Side-chain replacements in a minibinder against CWP1

The binder covered a patch of CWP1, a cell wall protein of Zygosaccharomyces rouxii, where strands carrying aromatic and charged side chains meet largely polar loops. All structures here were predicted, and every change in binding came from a computational model's assessment of those interfaces, not from measurement.

Target sequence: MKFTCIVSTLLAIVYAASVSEEFKLLAYRTSDPLRYGTVYSQDKILYFGPDQPPLVGNLTSCGYLQFAEGDYAVVTRDGYLQRGSKKDAADGFSLKNGNLRYRDVNGFEAVHRDGKYLISTQNHKGGFVFFVKAQKVQSKVDAHDFRLTGACKLKTPSATLYSTS

Starting design, 69 residues: NELRAIKDEVEASGSPEEKEILRRSRDKAREMVQDLMASGIANLNPEERQQMFDDLIVFDYRSALEQLQ

This is the structural model for those sequences.
Amino acid sequence: MKFTCIVSTLLAIVYAASVSEEFKLLAYRTSDPLRYGTVYSQDKILYFGPDQPPLVGNLTSCGYLQFAEGDYAVVTRDGYLQRGSKKDAADGFSLKNGNLRYRDVNGFEAVHRDGKYLISTQNHKGGFVFFVKAQKVQSKVDAHDFRLTGACKLKTPSATLYSTS
Amino acid sequence: NELRAIKDEVEASGSPEEKEILRRSRDKAREMVQDLMASGIANLNPEERQQMFDDLIVFDYRSALEQLQ
Repeated sequence: MKFTCIVSTLLAIVYAASVSEEFKLLAYRTSDPLRYGTVYSQDKILYFGPDQPPLVGNLTSCGYLQFAEGDYAVVTRDGYLQRGSKKDAADGFSLKNGNLRYRDVNGFEAVHRDGKYLISTQNHKGGFVFFVKAQKVQSKVDAHDFRLTGACKLKTPSATLYSTS
Repeated sequence: NELRAIKDEVEASGSPEEKEILRRSRDKAREMVQDLMASGIANLNPEERQQMFDDLIVFDYRSALEQLQ
């Protein structure tokens, strides 16, 4: 019966992952030399820097950061942020109090390389911590909080954080 | 210094909204520093932690005031 299929489709839509509103990614640090800027990309690598248009994206229900172009944030083995396919996408991004978090950490490290600052989720020698602000695309207002739902299964952090002995 | 000036101004002539914003900015800054330190992504000595805490309060307070405009 046609109505049964329609009801089933609507129920599937209700179970579809909720997504955050779209936001632009700004960056800030509490001290010089690079106090304010944006998160931008070049050649699929994410950078922190001044005078660049910020990336625009949103979060899916499991904390994937999807960019407006349709691709996703990826975290490399060494923690660096890049762009990639959904297959390789990192989970565990969230928004709280206007800041982007990764796995509940509200800070990122900037690492200077060839005149630009790479962005990492890990500590690196010579790096400095900064914060990523998520603002609504068309205003200076912080994007609303977005937390992971209980239906999502995040990948377990590295076993080196939890001793087996 | 910047935080001290803000505290003095809000105490002397701040509206109830400005006082509440400052309180929330302090709570937010505390959470940010605690989360950052627990993660191990930053290695800050006590003086650096205090300076970051103070700077985050100032930054958030000023950002929140702009949003009221």

At the outset, binder Met32, Leu36, Met52 and Leu56, from the second and third helices, gathered around target Phe131. Each mutant was made from the working design, the best so far, and compared with it.

Met32Arg+Met52His+Gln67Tyr was predicted to bind far worse, and no reliable pose emerged. Both binder methionines had rested on target Phe131, and binder Gln67 on target Val141. Surrounding an aromatic ring with more polar groups may have weakened the hydrophobic center, though the replacements cannot be judged separately.

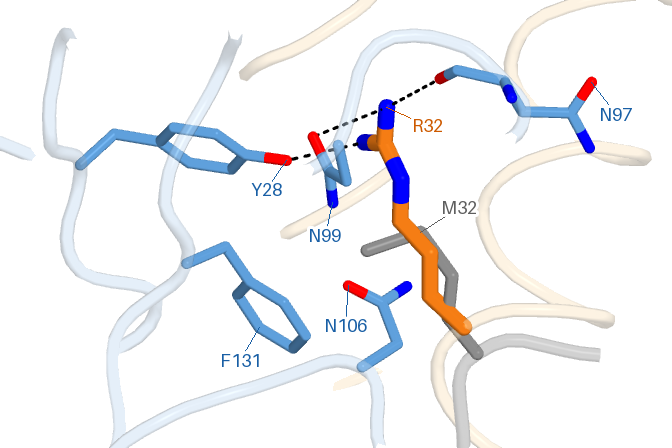
Met32Arg near target Tyr28, Asn97 and Phe131, with the old side chain gray, the new one orange and target residues blue. Each close-up shows one of several predicted models, with close polar atoms joined by dashes; the text goes by what most predictions agree on, which may be fewer bonds.

For Met52Asp+Asp55His+Leu56Ile, the predicted effect was strongly negative, again without a dependable pose. Binder Met52 had contacted target Phe131, Asp55 had touched target Thr30, and Leu56 had reached both, along with target Tyr28. A carboxylate in place of methionine is a plausible culprit, since burying a charge is costly.

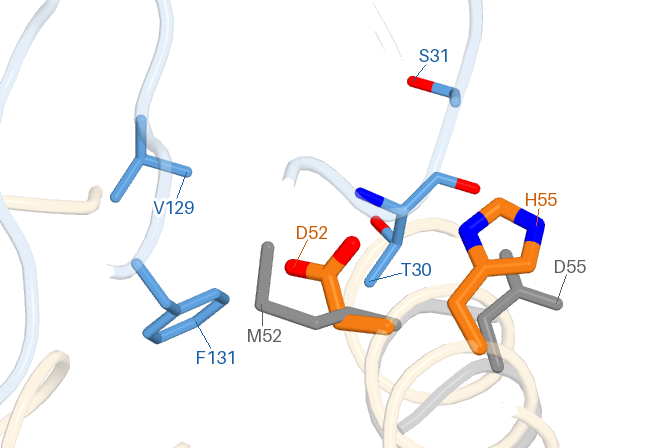
Met52Asp and Asp55His laid onto the earlier pose, with target Thr30, Val129 and Phe131.

Gly40Glu ranked much lower, and the model could not place it with confidence. Binder Gly40, in the loop after the second helix, had only grazed target Asn123, so contacts explain little. Glycine allows backbone angles that other residues resist, and this turn may have needed them.

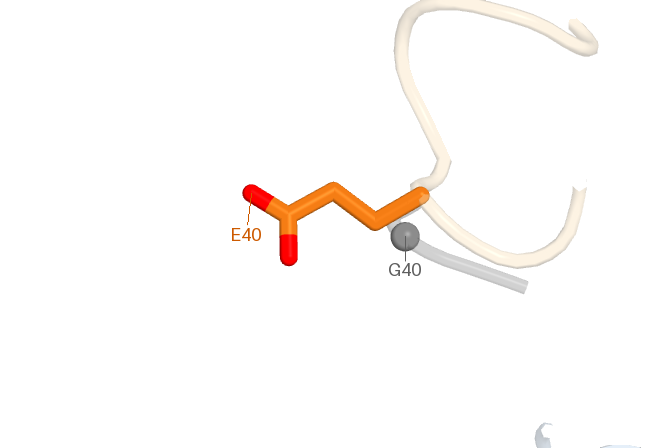
Gly40Glu, with no target residue near enough to draw.

With Asp35Asn, the modelled interface improved greatly. Binder Asp35, on the second helix, had formed a salt bridge with target Arg101. Asparagine instead hydrogen-bonded to the backbone of target Asp104 and Asn106 and lay against Asn106. Its amide can donate hydrogen bonds, which a carboxylate cannot, and this probably suited the loop's backbone oxygens. The mutant became the working design.

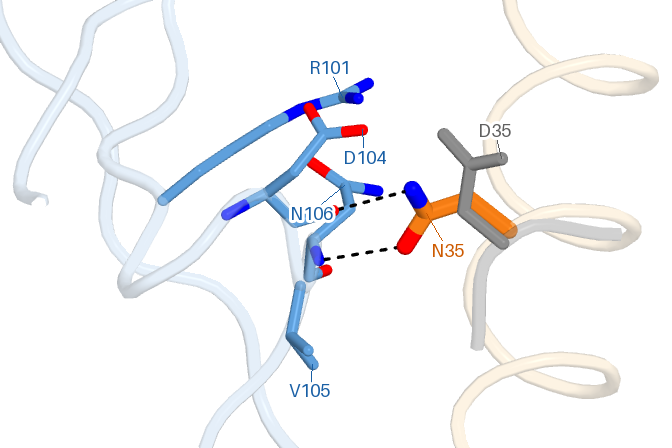
Asp35Asn with target Arg101, Asp104, Val105 and Asn106.

Gln34Arg+Ile41Leu+Ser63Asp was predicted to bind better. Binder position 34 had no lasting target contact either way. In the binder's loop, Leu41 kept isoleucine's contacts with target Phe108 and Glu109 and its backbone hydrogen bond to Asn123, while trading Val105 and Thr121 for Gly107 and Gln122. On the third helix, Asp63 formed a salt bridge that serine had lacked, with target Lys133, despite the like charge of target Asp142 nearby. Binder Phe59 lost touch with that lysine. Either the repacking or the charge pair could have helped, and all three replacements were carried forward.

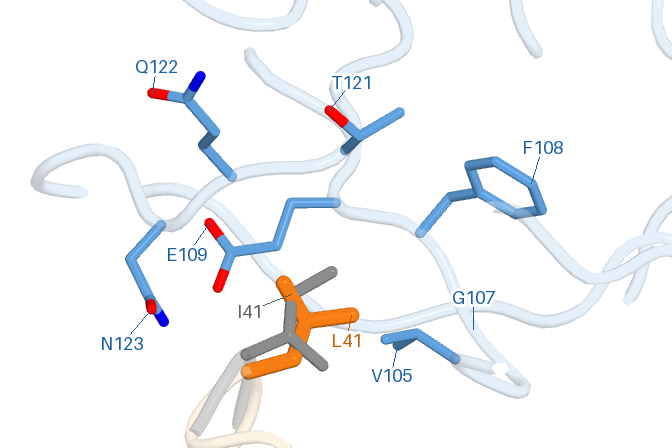
Ile41Leu among target Val105, Gly107, Phe108, Glu109, Thr121, Gln122 and Asn123.

Arg34Gln+Asn35Asp+Ile57Ala ranked lower. Binder positions 34 and 57 stayed clear of the target, while Asp35 returned to target Arg101 and gave up the backbone bonds to Asp104 and Asn106. Given the earlier single replacement, losing asparagine was the likeliest cause.

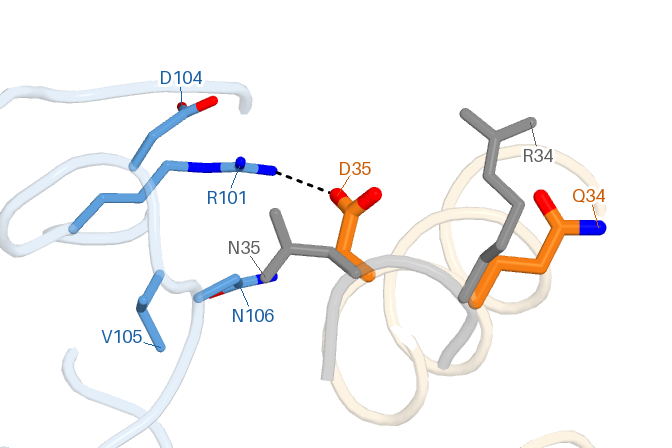
Asn35Asp and Arg34Gln, with target Arg101, Asp104 and Asn106.

Leu36Arg+Leu56His+Asp63Ser left predicted binding about the same, although the pose shifted. Binder Arg36 left target Phe131, kept Val129, and gained Val105 and hydrogen bonds to the backbone of Asn106 and Gly107. Binder His56 stayed on Phe131 but exchanged target Thr30 for a hydrogen bond to Asn99. Binder Ser63 bonded to target Gln135 in place of the Lys133 salt bridge. Elsewhere, binder Glu2 reached target Tyr28 and Arg35, while binder Met32 came away from Phe131. Gains and losses apparently balanced, and the working design was retained.

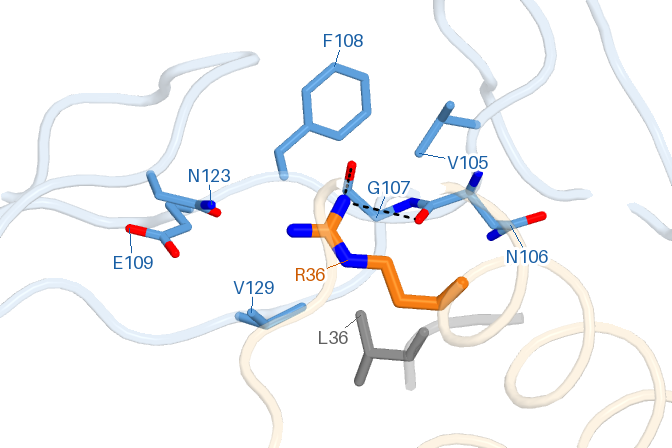
Leu36Arg with target Val105, Asn106, Gly107 and Val129.

The predicted effect of Lys28Ile was neutral. Binder Lys28, on the second helix, had lain against target Asn97 and hydrogen-bonded to its backbone. Isoleucine preserved only the packing, suggesting that the bond was dispensable. The replacement was not kept.

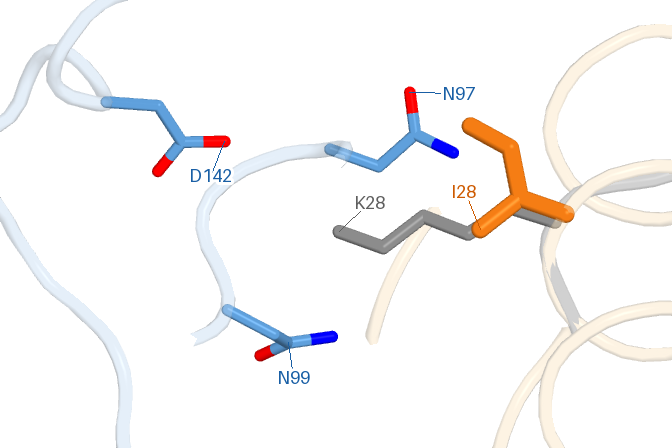
Lys28Ile beside target Asn97, Asn99 and Asp142.

Leu68Ala ranked about level with the working design and was set aside. Neither side chain, near the binder's C-terminus, made sustained contact with the target, which fits the lack of change.

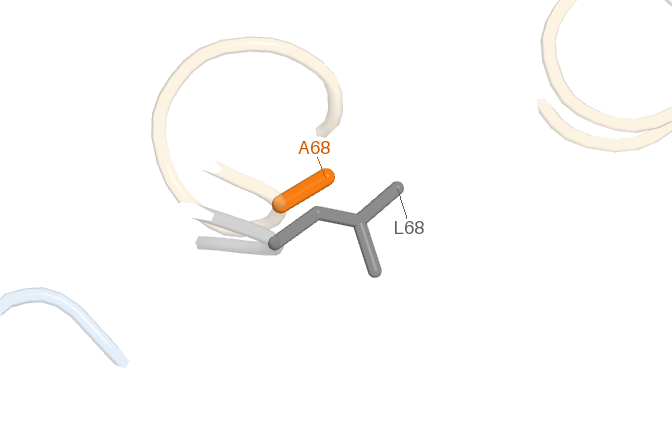
Leu68Ala, with no target residue within drawing range.

Asp60Leu was predicted to bind much worse, with no trustworthy pose. Binder Asp60, on the third helix, had made no regular contact with the target, so the contacts do not account for this result.

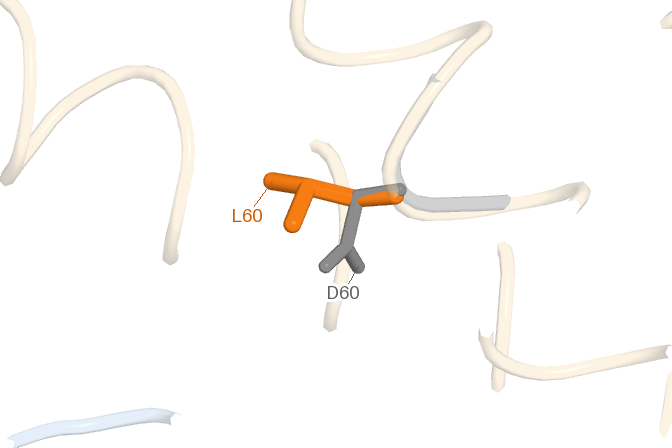
Asp60Leu laid onto the earlier pose, with no target residue close enough to show.

In Asn35Gln+Leu56Phe+Glu66Asp, the modelled interface deteriorated sharply. Binder Gln35 hydrogen-bonded to target Arg101 instead of the Asp104 and Asn106 backbone. Binder Phe56 met target Tyr28, abandoning leucine's contacts with Thr30 and Phe131. Binder Asp66 preserved the salt bridge to target Lys140, but binder Lys28 lost its bond to target Asn97. Glutamine may have been too long for the loop, or phenylalanine too bulky for leucine's place.

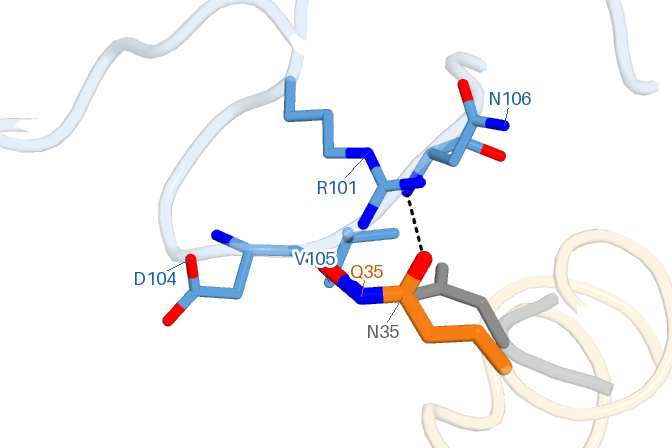
Asn35Gln with target Arg101, Asp104, Val105 and Asn106.

Lys28Gln+Asp55Ala+Glu66Gln had a large negative predicted effect. The pose moved, and the binder's contacts from Lys28 to target Asn97, Asp55 to Thr30 and Glu66 to Lys140 all disappeared, with nothing new at those positions. Since isoleucine had been tolerated at position 28, losing lysine's charge alone seems an unlikely cause. These scattered contacts may have steadied the pose collectively.

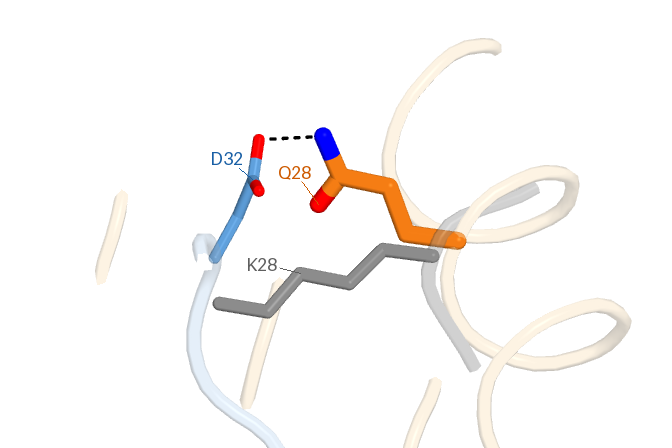
Lys28Gln with the old binder laid onto the new pose, showing target Asp32.

Glu2Arg+Met37Gln+Ile57Ala was predicted to bind about as well as the working design and was not adopted. None of the original binder residues had engaged the target, nor did Gln37 or Ala57. Arg2, on the first helix, came near the like-charged target Arg35 at no evident net cost.

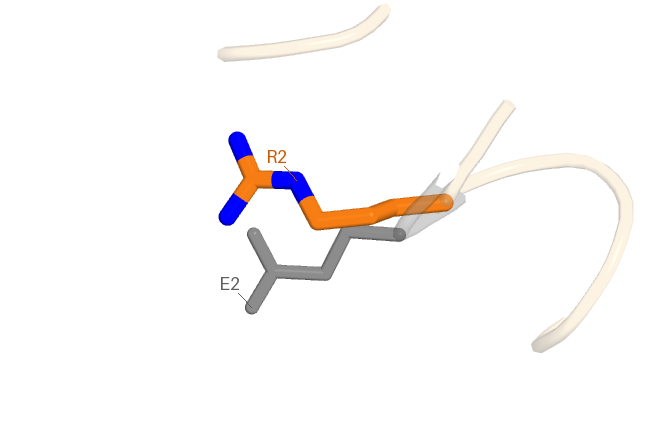
Glu2Arg, with no target residue near enough to appear.

With Phe59Tyr, the modelled interface was essentially unchanged. Both rings, projecting from the binder's third helix, sat against target Tyr28 and Tyr36. The added hydroxyl found no partner, so the shared aromatic ring presumably did the work. Phenylalanine stayed.

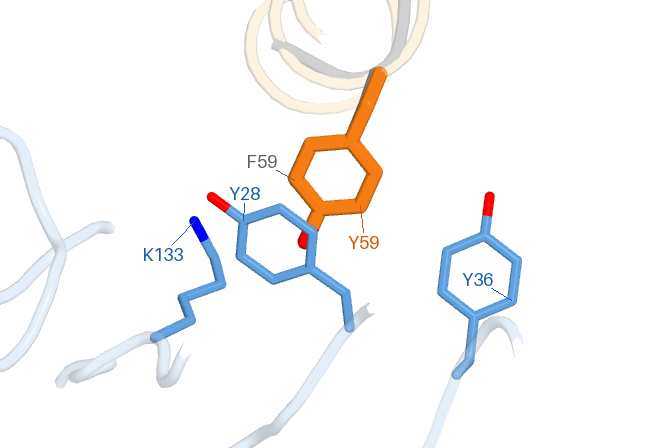
Phe59Tyr with target Tyr28, Tyr36 and Lys133.

For Glu17Leu+Asp60Leu+Ala64Gly, the predicted effect was positive. Binder positions 17 and 64 had no persistent target contact before or after, and Leu60 only brushed target Tyr28, so the contacts leave the gain unexplained. Asp60Leu alone had ranked far lower, so its effect apparently depended on its companions. Perhaps Gly64, one helical turn away, made room for it. This mutant became the working design.

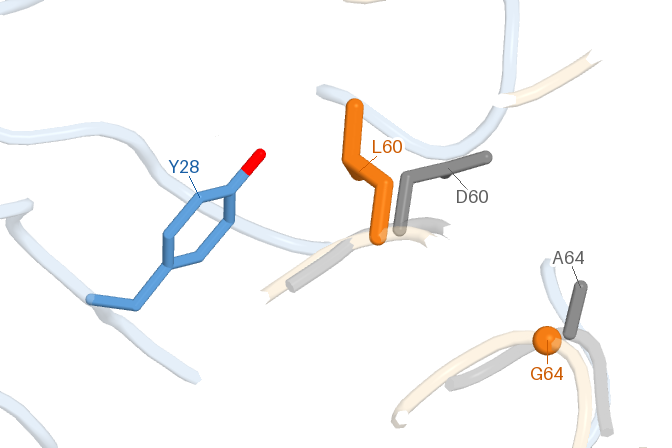
Asp60Leu and Ala64Gly, with target Tyr28.

Leu36Asn+Ser39Val+Leu41Tyr was predicted to bind worse, in a shifted pose. Binder Asn36 left target Val129 and Phe131 for Val105 and hydrogen-bonded to Asn106 through its backbone, and binder position 39 moved from Val105 to target Asn123. Binder Tyr41 merely skimmed Val129, forfeiting leucine's extensive contacts with the target loop. Binder Met37 and Ala38 picked up contacts, but binder Asn35 lost its hold on target Asp104 and Asn106. The rearrangement probably cost more than it returned, and the mutant was dropped.

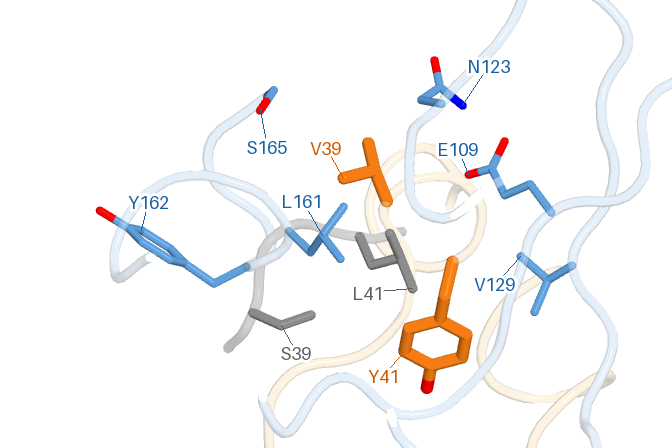
Leu41Tyr and Ser39Val with the old binder laid onto the new pose, showing target Glu109, Asn123 and Val129.

The best design overall carried Glu17Leu+Gln34Arg+Asp35Asn+Ile41Leu+Asp60Leu+Ser63Asp+Ala64Gly. It was predicted to bind far better than the starting design, with a confidently modelled interface.

Final design: NELRAIKDEVEASGSPLEKEILRRSRDKAREMVRNLMASGLANLNPEERQQMFDDLIVFLYRDGLEQLQ

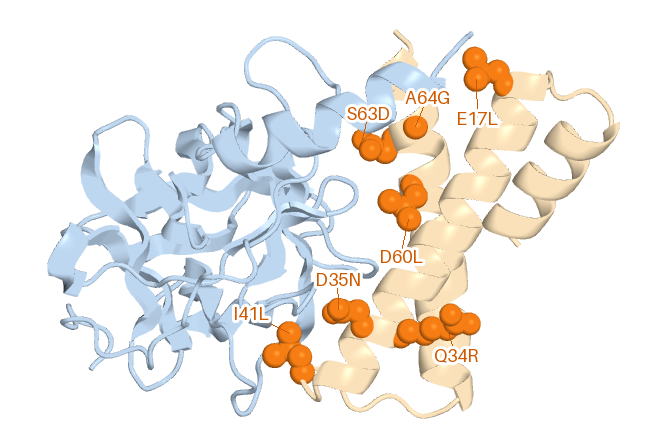
The final complex, with the target pale blue, the binder pale orange and side chains that differ from the start as orange spheres.

Against this target, the predictions most clearly favor asparagine at binder position 35, a short, neutral amide that bonds to the backbone of target Asp104 and Asn106. They also favor a hydrophobic center, with binder Met32, Leu36 and Leu56 around target Phe131, although a shifted pose accommodated Arg36 and His56. Binder position 59 suits either phenylalanine or tyrosine against target Tyr28 and Tyr36, and position 41 suits an aliphatic residue such as leucine beside target Phe108 and Glu109.

Around the edge, the favored design pairs binder Glu31 with target Arg101 and binder Asp63 with target Lys133, and sets binder Asp55 on target Thr30 and binder Gln67 against target Val141 and Asp142, though none of these was tested alone. Binder position 28 accepts lysine or isoleucine against target Asn97.

In the binder, the predictions argue against aspartate at position 35, glutamate in place of Gly40, and Leu60 without its accompanying replacements. On the weaker evidence of combined mutants, they also disfavor glutamine at 35, tyrosine at 41, polar replacements for the methionines at 32 and 52, and removing several peripheral contacts at once.